Substitutions in a minibinder against a Zoogloea phage tail assembly protein

The target was a phage tail assembly protein from Zoogloea: MTATTNTTAGKAGSLTTVELDHPITRGETEIRSVQIRKPKAGDLRGVSLSDLFDMKADTVMAVLPRVSTPTLAPHEINQLEVADLFKFSVRLVAVLLPAEAQQEVTQLGLN

The starting binder was: SKEEIAEEVERLTKARKENVEEMVRLVKAAKAAEDDDDDDDDDEEAEEILAEMKELVEAFAKIIIRFFLSS

Here is the predicted structure of the unmutated complex.
């Protein structure tokens, strides 16, 4: 009795996809979009949730590799343009909000 | 209280604007360490992006507060 649609593994948590203005190059391939899942307690180890909610750059950059798909390497994160880093920071905070608020944040045009 | 909520909105907005400014400074520092050239034109572009980010931070804070107040 595990067939409830709200518990499917493919949709566990609120995934938010960030489309990069400046794709990340990995050899012969490019990362053009990154999926951000809702952080769990383990993902926030060693970081302040209030700092993340305040969108502190160091905190965003520390959490990002833990919740991104594909997993972003630290050197790739260090090379992000400001606009892309900002998109990630907004998405990380947004996934902590109720679904209605997440829809409003998406409508701010942070595609 | 209503006054306490307003103070928290102001604090959140101010903190996020300061952190966005730091975000810009960190990106500029990373580029300077790797490129070693005069990128004064990049500074103007970064300032325009910063202004847009600050406006979005204000809109973002208003969304958060609207959901707290409406629930």
């Amino acid at each position: 009795m595990t067939a409830t649609t709200n518990t499917t593994a493919g949709k566990a948590g609120s995934l938010t996809t960030v489309e990069l203005d400046h794709p990340i190059t990995r050899g012969e391939t490019e990362i053009r979009s990154v999926q951000i899942r809702k952080p769990k307690a383990g993902d926030l180890r060693g970081v302040s949730l209030s700092d993340l909610f305040d969108m502190k750059a160091d905190t965003v950059m520390a959490v990002l590799p833990r919740v991104s798909t594909p997993t972003l390497a630290p050197h790739e994160i260090n090379q992000l343009e400001v606009a892309d880093l900002f998109k990630f920071s907004v998405r990380l905070v947004a996934v902590l909000l109720p679904a209605e608020a997440q829809q409003e944040v998406t409508q701010l045009g942070l595609n | 209280s209503k006054e306490e909520i307003a103070e928290e909105v102001e604090r959140l907005t101010k903190a996020r604007k300061e952190n966005v400014e730091e975000m810009v400074r960190l990106v500029k520092a990373a580029k300077a360490a790797e490129d070693d050239d005069d990128d004064d034109d990049d500074d103007e572009e970064a300032e325009e992006i910063l202004a847009e980010m600050k406006e979005l931070v204000e809109a973002f804070a208003k969304i958060i507060i609207r959901f707290f107040l409406s629930s």

Every structure and binding effect described here was predicted by computer, not measured.

1. R16M+F60L was predicted to bind far more tightly than the start and became the incumbent, the base for further substitutions. In the binder's first helix, M16 gave up arginine's hydrogen bond to the target's F53 backbone but still lay against target D54 and M55. In the second helix, the smaller L60 kept target V90 and V105 while releasing M55 and V93. Binder R11 gained a salt bridge to target D54, binder A15 met the same residue, and binder I64 reached target V93, suggesting that less bulk let the helices settle better.

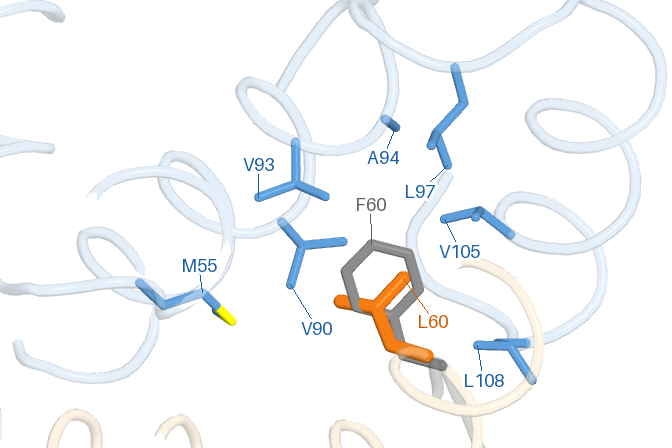
F60L, with the old side chain gray, the new one orange, and target residues including M55, V90, V93 and V105 blue. Throughout, dashed lines are the polar contacts of just the one model drawn; the text follows the consensus of the predictions, so the two can differ.

2. V27Q+M53A+A59G+F67H was expected to be a stronger binder and became the incumbent. Binder Q27 and H67 added hydrogen bonds to target E81 and E104, respectively, plausibly suiting these acidic spots better than nonpolar side chains. Binder A53 kept target F86 but lost V82, and binder G59 only grazed target L108. No substitution could be credited alone.

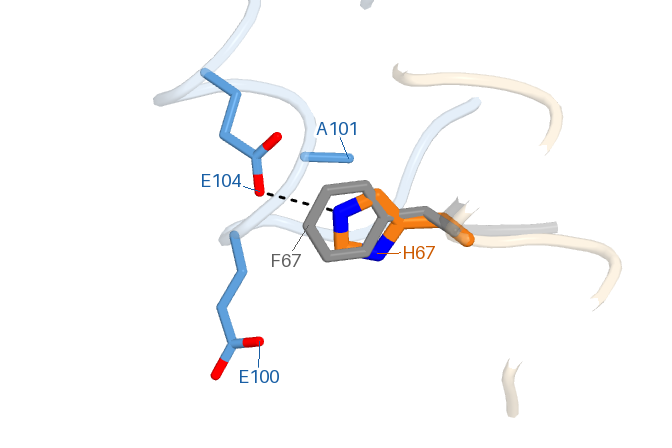
F67H beside target E100, A101 and E104.

3. L12F+F68I was predicted to weaken binding and was dropped. Binder F12 rested against target F53 and D54, which leucine had hardly reached, but binder R11 and A15 lost their hold on D54. Binder I68 lost contact with target F53 and L97. The new ring may have displaced more useful interactions.

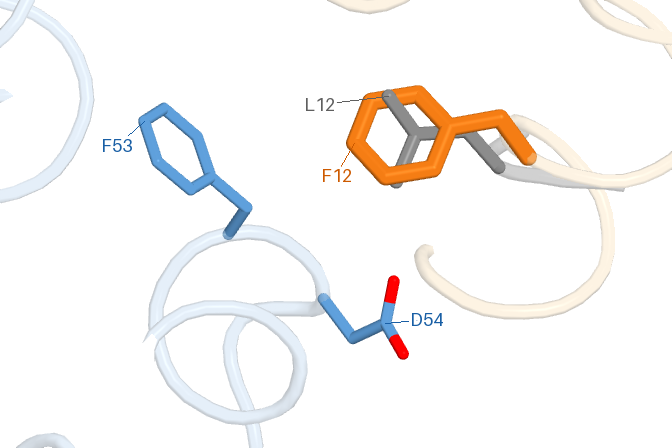
L12F beside target F53 and D54.

4. L12W+N19Y was far inferior by the score, so the incumbent stayed. The binder could not be placed reliably, leaving its new contacts unknown. Its N19 had hydrogen-bonded to the target's D54 backbone, with its L12 nearby, so large rings may have crowded that spot.

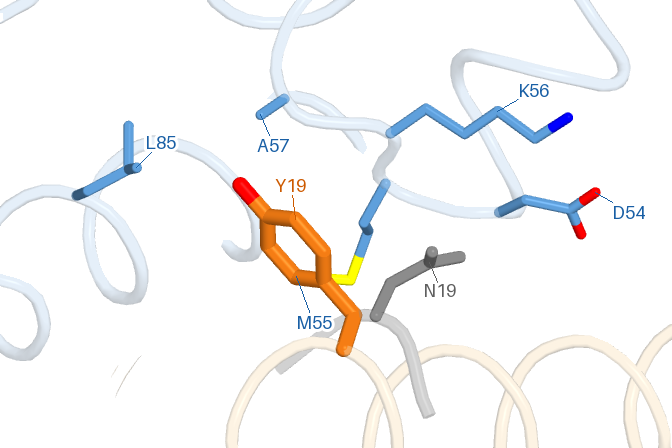
N19Y near target D54, M55 and K56.

5. With A15E+M16L+N19Y+V57P, the design was predicted to bind far worse and was discarded. No trustworthy model of the complex emerged. Chemistry suggested several hazards: binder E15 put an acid where alanine had touched target D54, binder Y19 replaced the hydrogen-bonding asparagine, and proline could distort the second helix where it had met target F86.

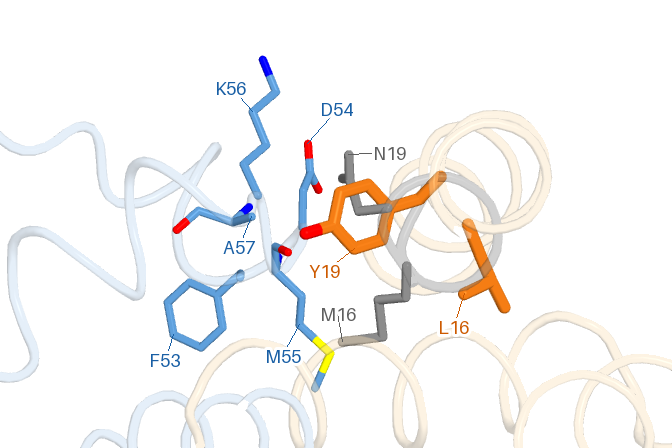
N19Y and M16L, laid onto the earlier design's pose, near target F53, D54, M55 and K56.

6. M16R+L26A+D42V+A53F was expected to be a much weaker binder and was not kept. Binder R16 regained its hydrogen bond to the target's F53 backbone, while positions 26 and 42 stayed off the interface. The binder's new phenylalanine spread over target A83, F86 and N111. Its bulk may have shifted the helices, since binder Q27 lost its hydrogen bond to target E81, and binder L56 and F68 left target F86 and F53, respectively.

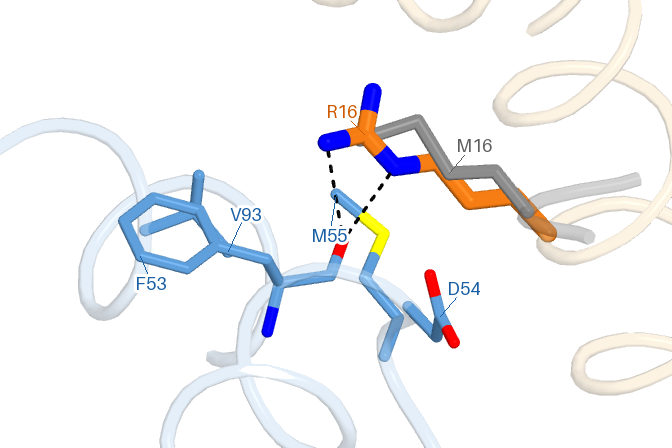
M16R beside target F53, D54 and M55.

7. L56M+L60F+I64M+H67V left predicted binding about the same, and the incumbent stood. Both methionines kept their predecessors' hydrophobic partners. Binder F60 extended beyond target V105 to M55, V90, V93 and A94, whereas binder V67 touched only target P98 and lacked histidine's hydrogen bond to E104. Gains and losses may have cancelled.

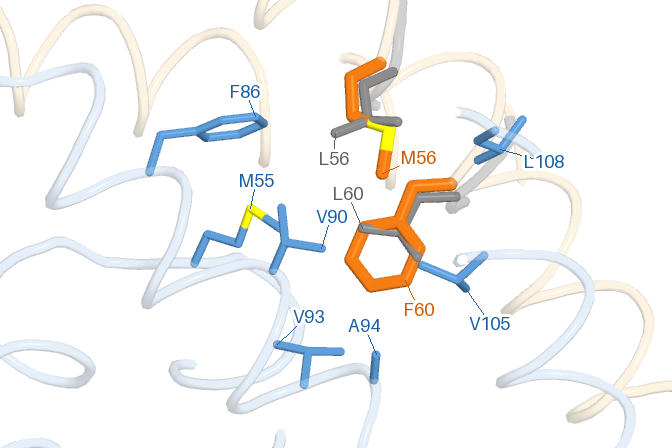
L60F and L56M among target residues including F86, V90, V105 and L108.

8. M16Q+Q27M was predicted to bind far more weakly and was set aside. Binder Q16 hydrogen-bonded to the target's F53 backbone, as arginine had, again in a losing design. Binder M27 still touched target V82 but lost the hydrogen bond to E81. That target acid also had binder E45 close by, which probably added repulsion.

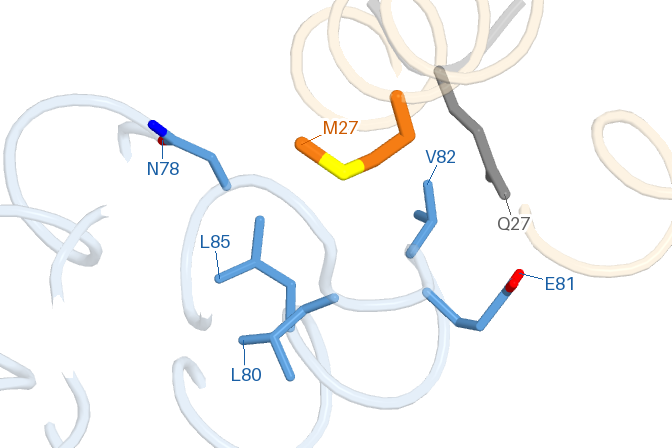
Q27M near target E81, V82 and L85.

9. The design carrying A53S+R66E was inferior by the score and went no further. Binder S53 still met target F86, but the charge reversal at binder position 66 removed a salt bridge to target E104. Binder E45 also approached target E81, and binder M16 left target D54. Poorer charge pairing was a plausible cause.

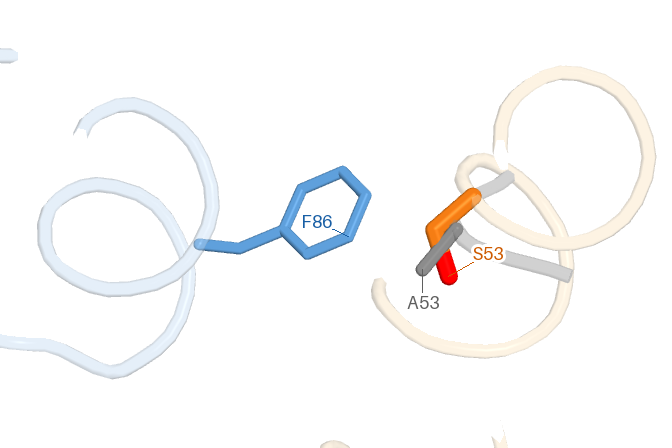
A53S beside target F86.

10. E4L+S71N was predicted to strengthen binding, and this design became the incumbent. Binder position 4 sat early in the first helix and position 71 at the chain's end. Neither made lasting contact with the target before or after, so the contacts did not explain the gain.

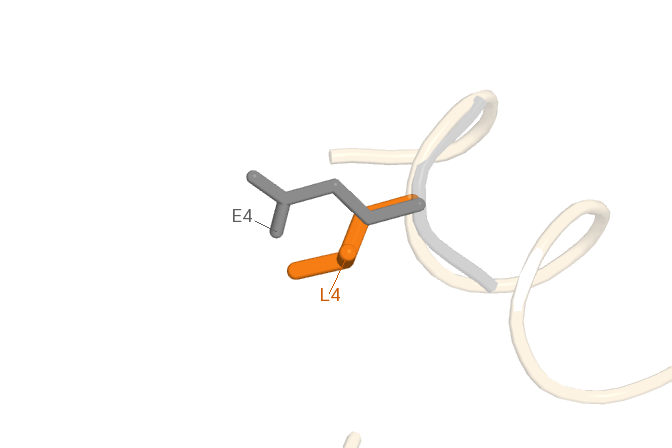
E4L, with no target residue near enough to draw.

11. Q27E+D42I+A53H+F68L was predicted to bind much worse and was rejected. Binder E27 placed a negative charge beside target E81, probably turning a hydrogen-bonding pair into a repulsive one. The hydrogen bond to the target's V82 backbone vanished, as did binder K31's salt bridge to E81. Binder H53 still touched target F86, binder L68 lost target F53, and binder I42 made no steady contact.

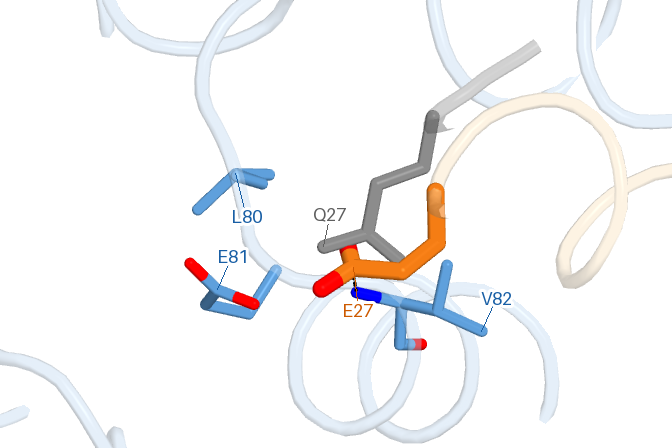
Q27E beside target L80, E81 and V82.

12. I49M+A53L+L60F+I63Y gave a design expected to be a far weaker binder, leaving the incumbent in place. Its position on the target was uncertain. The replaced second-helix residues had lined a stretch including target A83, F86, V105 and L108, and the combined added bulk may have been too much for that surface.

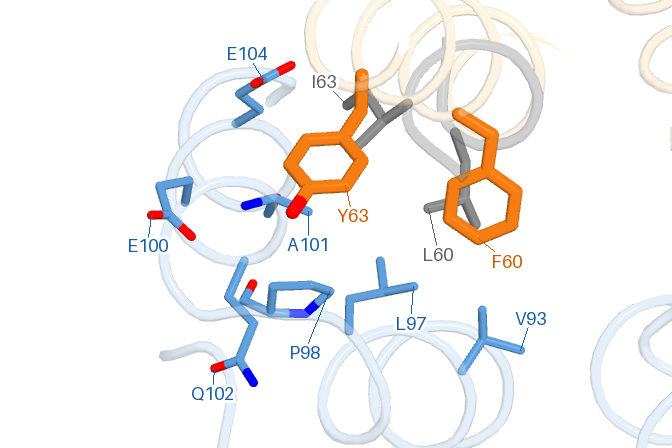
I63Y and L60F, laid onto the earlier design's pose, near target V93, L97, A101 and E104.

13. I64T+F68L was about level with the incumbent by the score and was not adopted. Binder T64 kept target F53 and L97 but lost V93, while binder L68 touched target F53 and L97. Binder L60 picked up target V90 and V93, perhaps compensating for the smaller threonine.

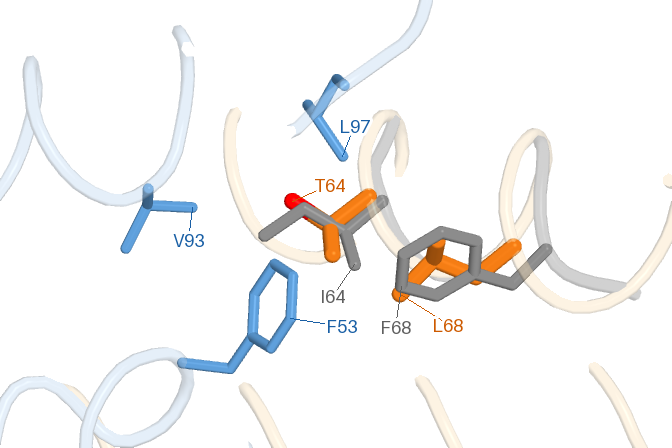
I64T and F68L beside target F53, V93 and L97.

14. D42I+F68L was predicted to bind about as well as the incumbent, which remained. Binder position 42 stayed clear of the target, and this time binder L68 lost target F53. The aromatic ring at binder position 68 therefore appeared dispensable.

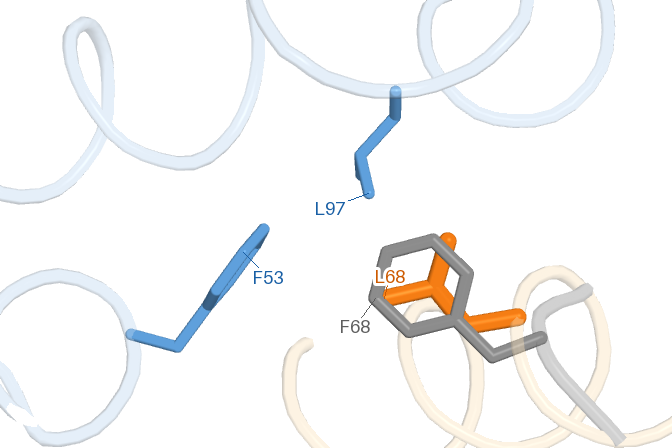
F68L near target F53 and L97.

15. M23I+K54R+L56E+I64V was predicted to weaken binding greatly and was dropped. Binder I23 kept target A57, V82 and L85, and binder R54 stayed off the interface. Binder V64 ceded target V93 to binder L60, as the tolerated threonine had. Suspicion thus fell on binder E56, which lost target V90 and L108 and brought a charge against the hydrophobic F86.

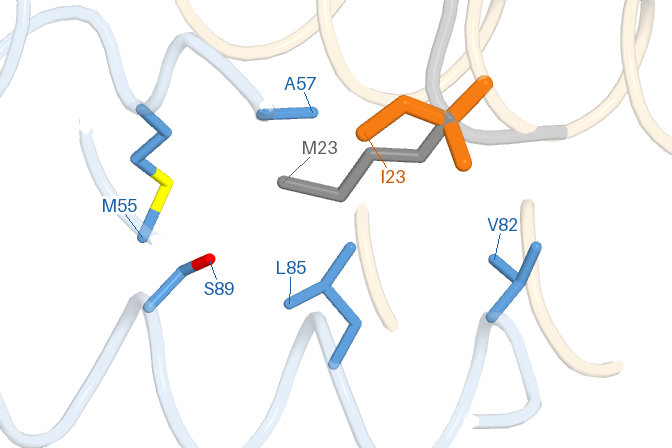
M23I near target A57, V82 and L85.

16. With D41E+I49L, predicted binding was essentially unchanged, and the incumbent was retained. Binder position 41 had no steady partner either way. Binder L49 reached target V82 as well as A83, and binder V57 met target M55, but the extra nonpolar contact brought no evident benefit.

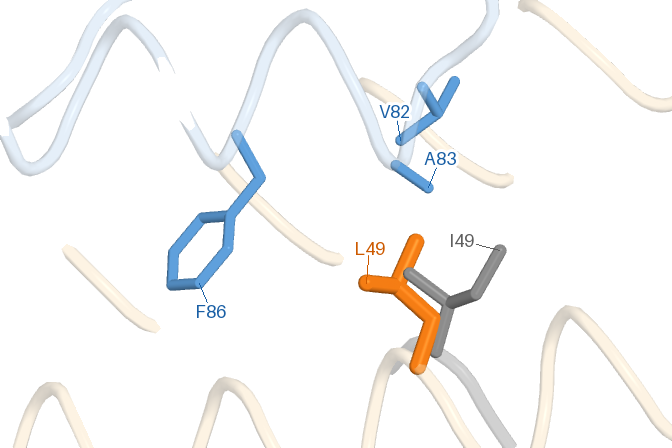
I49L beside target V82, A83 and F86.

17. A15N+M23L+G59I+I63W was far inferior by the score and was discarded. Binder N15 and L23 kept the old partners. Binder I59 pressed against target E104 and L108, while binder W63 left target V105 and L108 for L97, P98 and E100. The tryptophan hydrogen-bonded to target E104, but binder H67 lost its own bond there and binder V57 lost target F86, suggesting that bulk unseated the second helix.

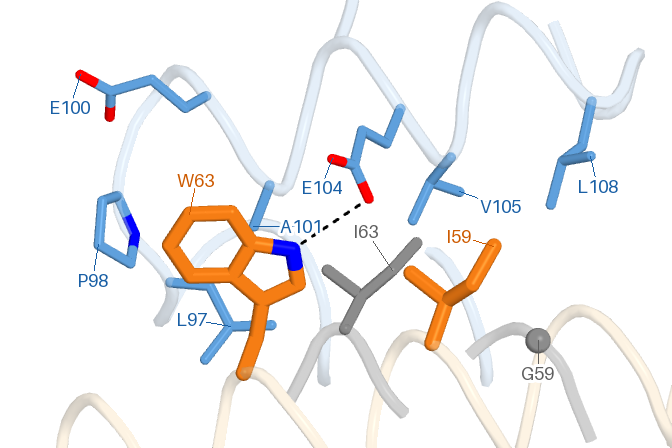
I63W and G59I near target L97, A101, E104 and L108.

18. L12F+L56T was predicted to bind more weakly, so neither substitution was kept. Binder F12 again met target F53 and D54 while binder A15 lost D54. The shorter, more polar binder T56 held target F86 but not V90 or L108, and binder Q27 lost its bond to the target's V82 backbone. Either substitution could have been responsible.

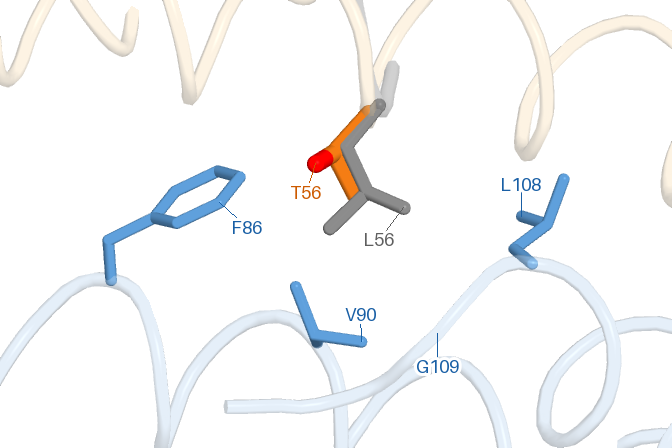
L56T near target F86, V90 and L108.

19. N19D+M23L+L56F+I64V was expected to be a much weaker binder and did not replace the incumbent. Binder D19 lost the hydrogen bond to the target's D54 backbone, perhaps because aspartate lacks asparagine's amide donor. Binder L23 lost target A57, and binder V64 lost target V93, although binder F56 kept leucine's partners. Their separate costs could not be resolved.

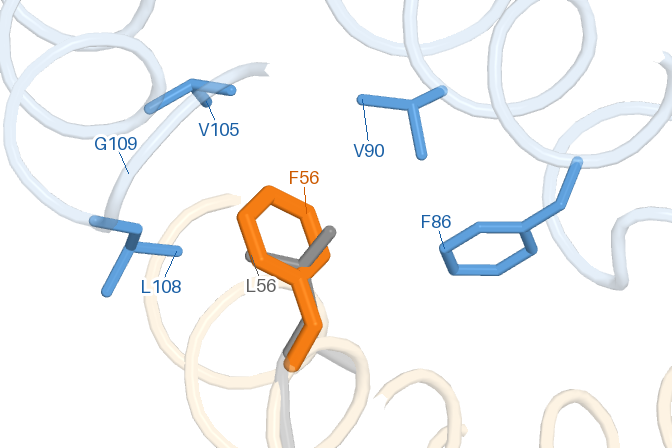
L56F among target F86, V90, V105 and L108.

The best overall was design 10, which carried E4L+R16M+V27Q+M53A+A59G+F60L+F67H+S71N and was predicted to bind far more tightly than the start, with a confidently modelled interface.

Its sequence was: SKELIAEEVERLTKAMKENVEEMVRLQKAAKAAEDDDDDDDDDEEAEEILAEAKELVEGLAKIIIRHFLSN

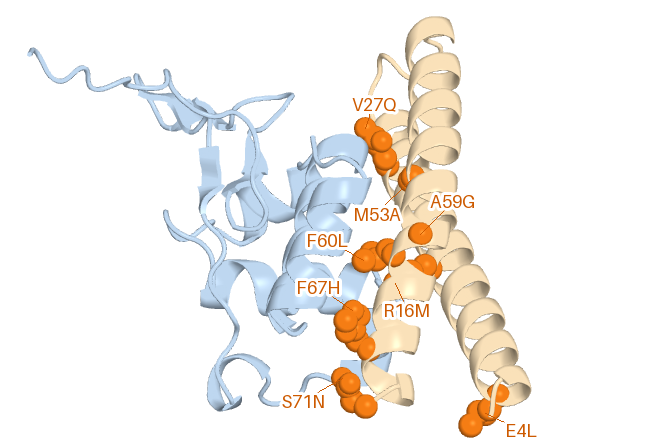
The final complex, with the target pale blue, the binder pale orange, and side chains that differ from the start as orange spheres.

Against this target, the predictions favored a hydrophobic center built from modestly sized side chains. Binder V20, M23, V24, A53, L56 and V57 covered the patch around target V82, L85 and F86, while binder L60, I63 and I64 met the patch around target V93, L97 and V105. Methionine was preferred at binder position 16, beside target M55, and small residues at 53 and 59, although these were always changed alongside other positions.

Around that center, the predictions favored polar partners for the target's acids: binder R11 and N19 for D54, binder Q27 and K31 for E81, and binder R66 and H67 for E104. Binder positions 64 and 68 tolerated some change. The features to avoid, all inferred from combined substitutions, were acids at binder positions 19, 27, 56 and 66, large rings at 12, 19, 53 and 63, and proline within the second helix.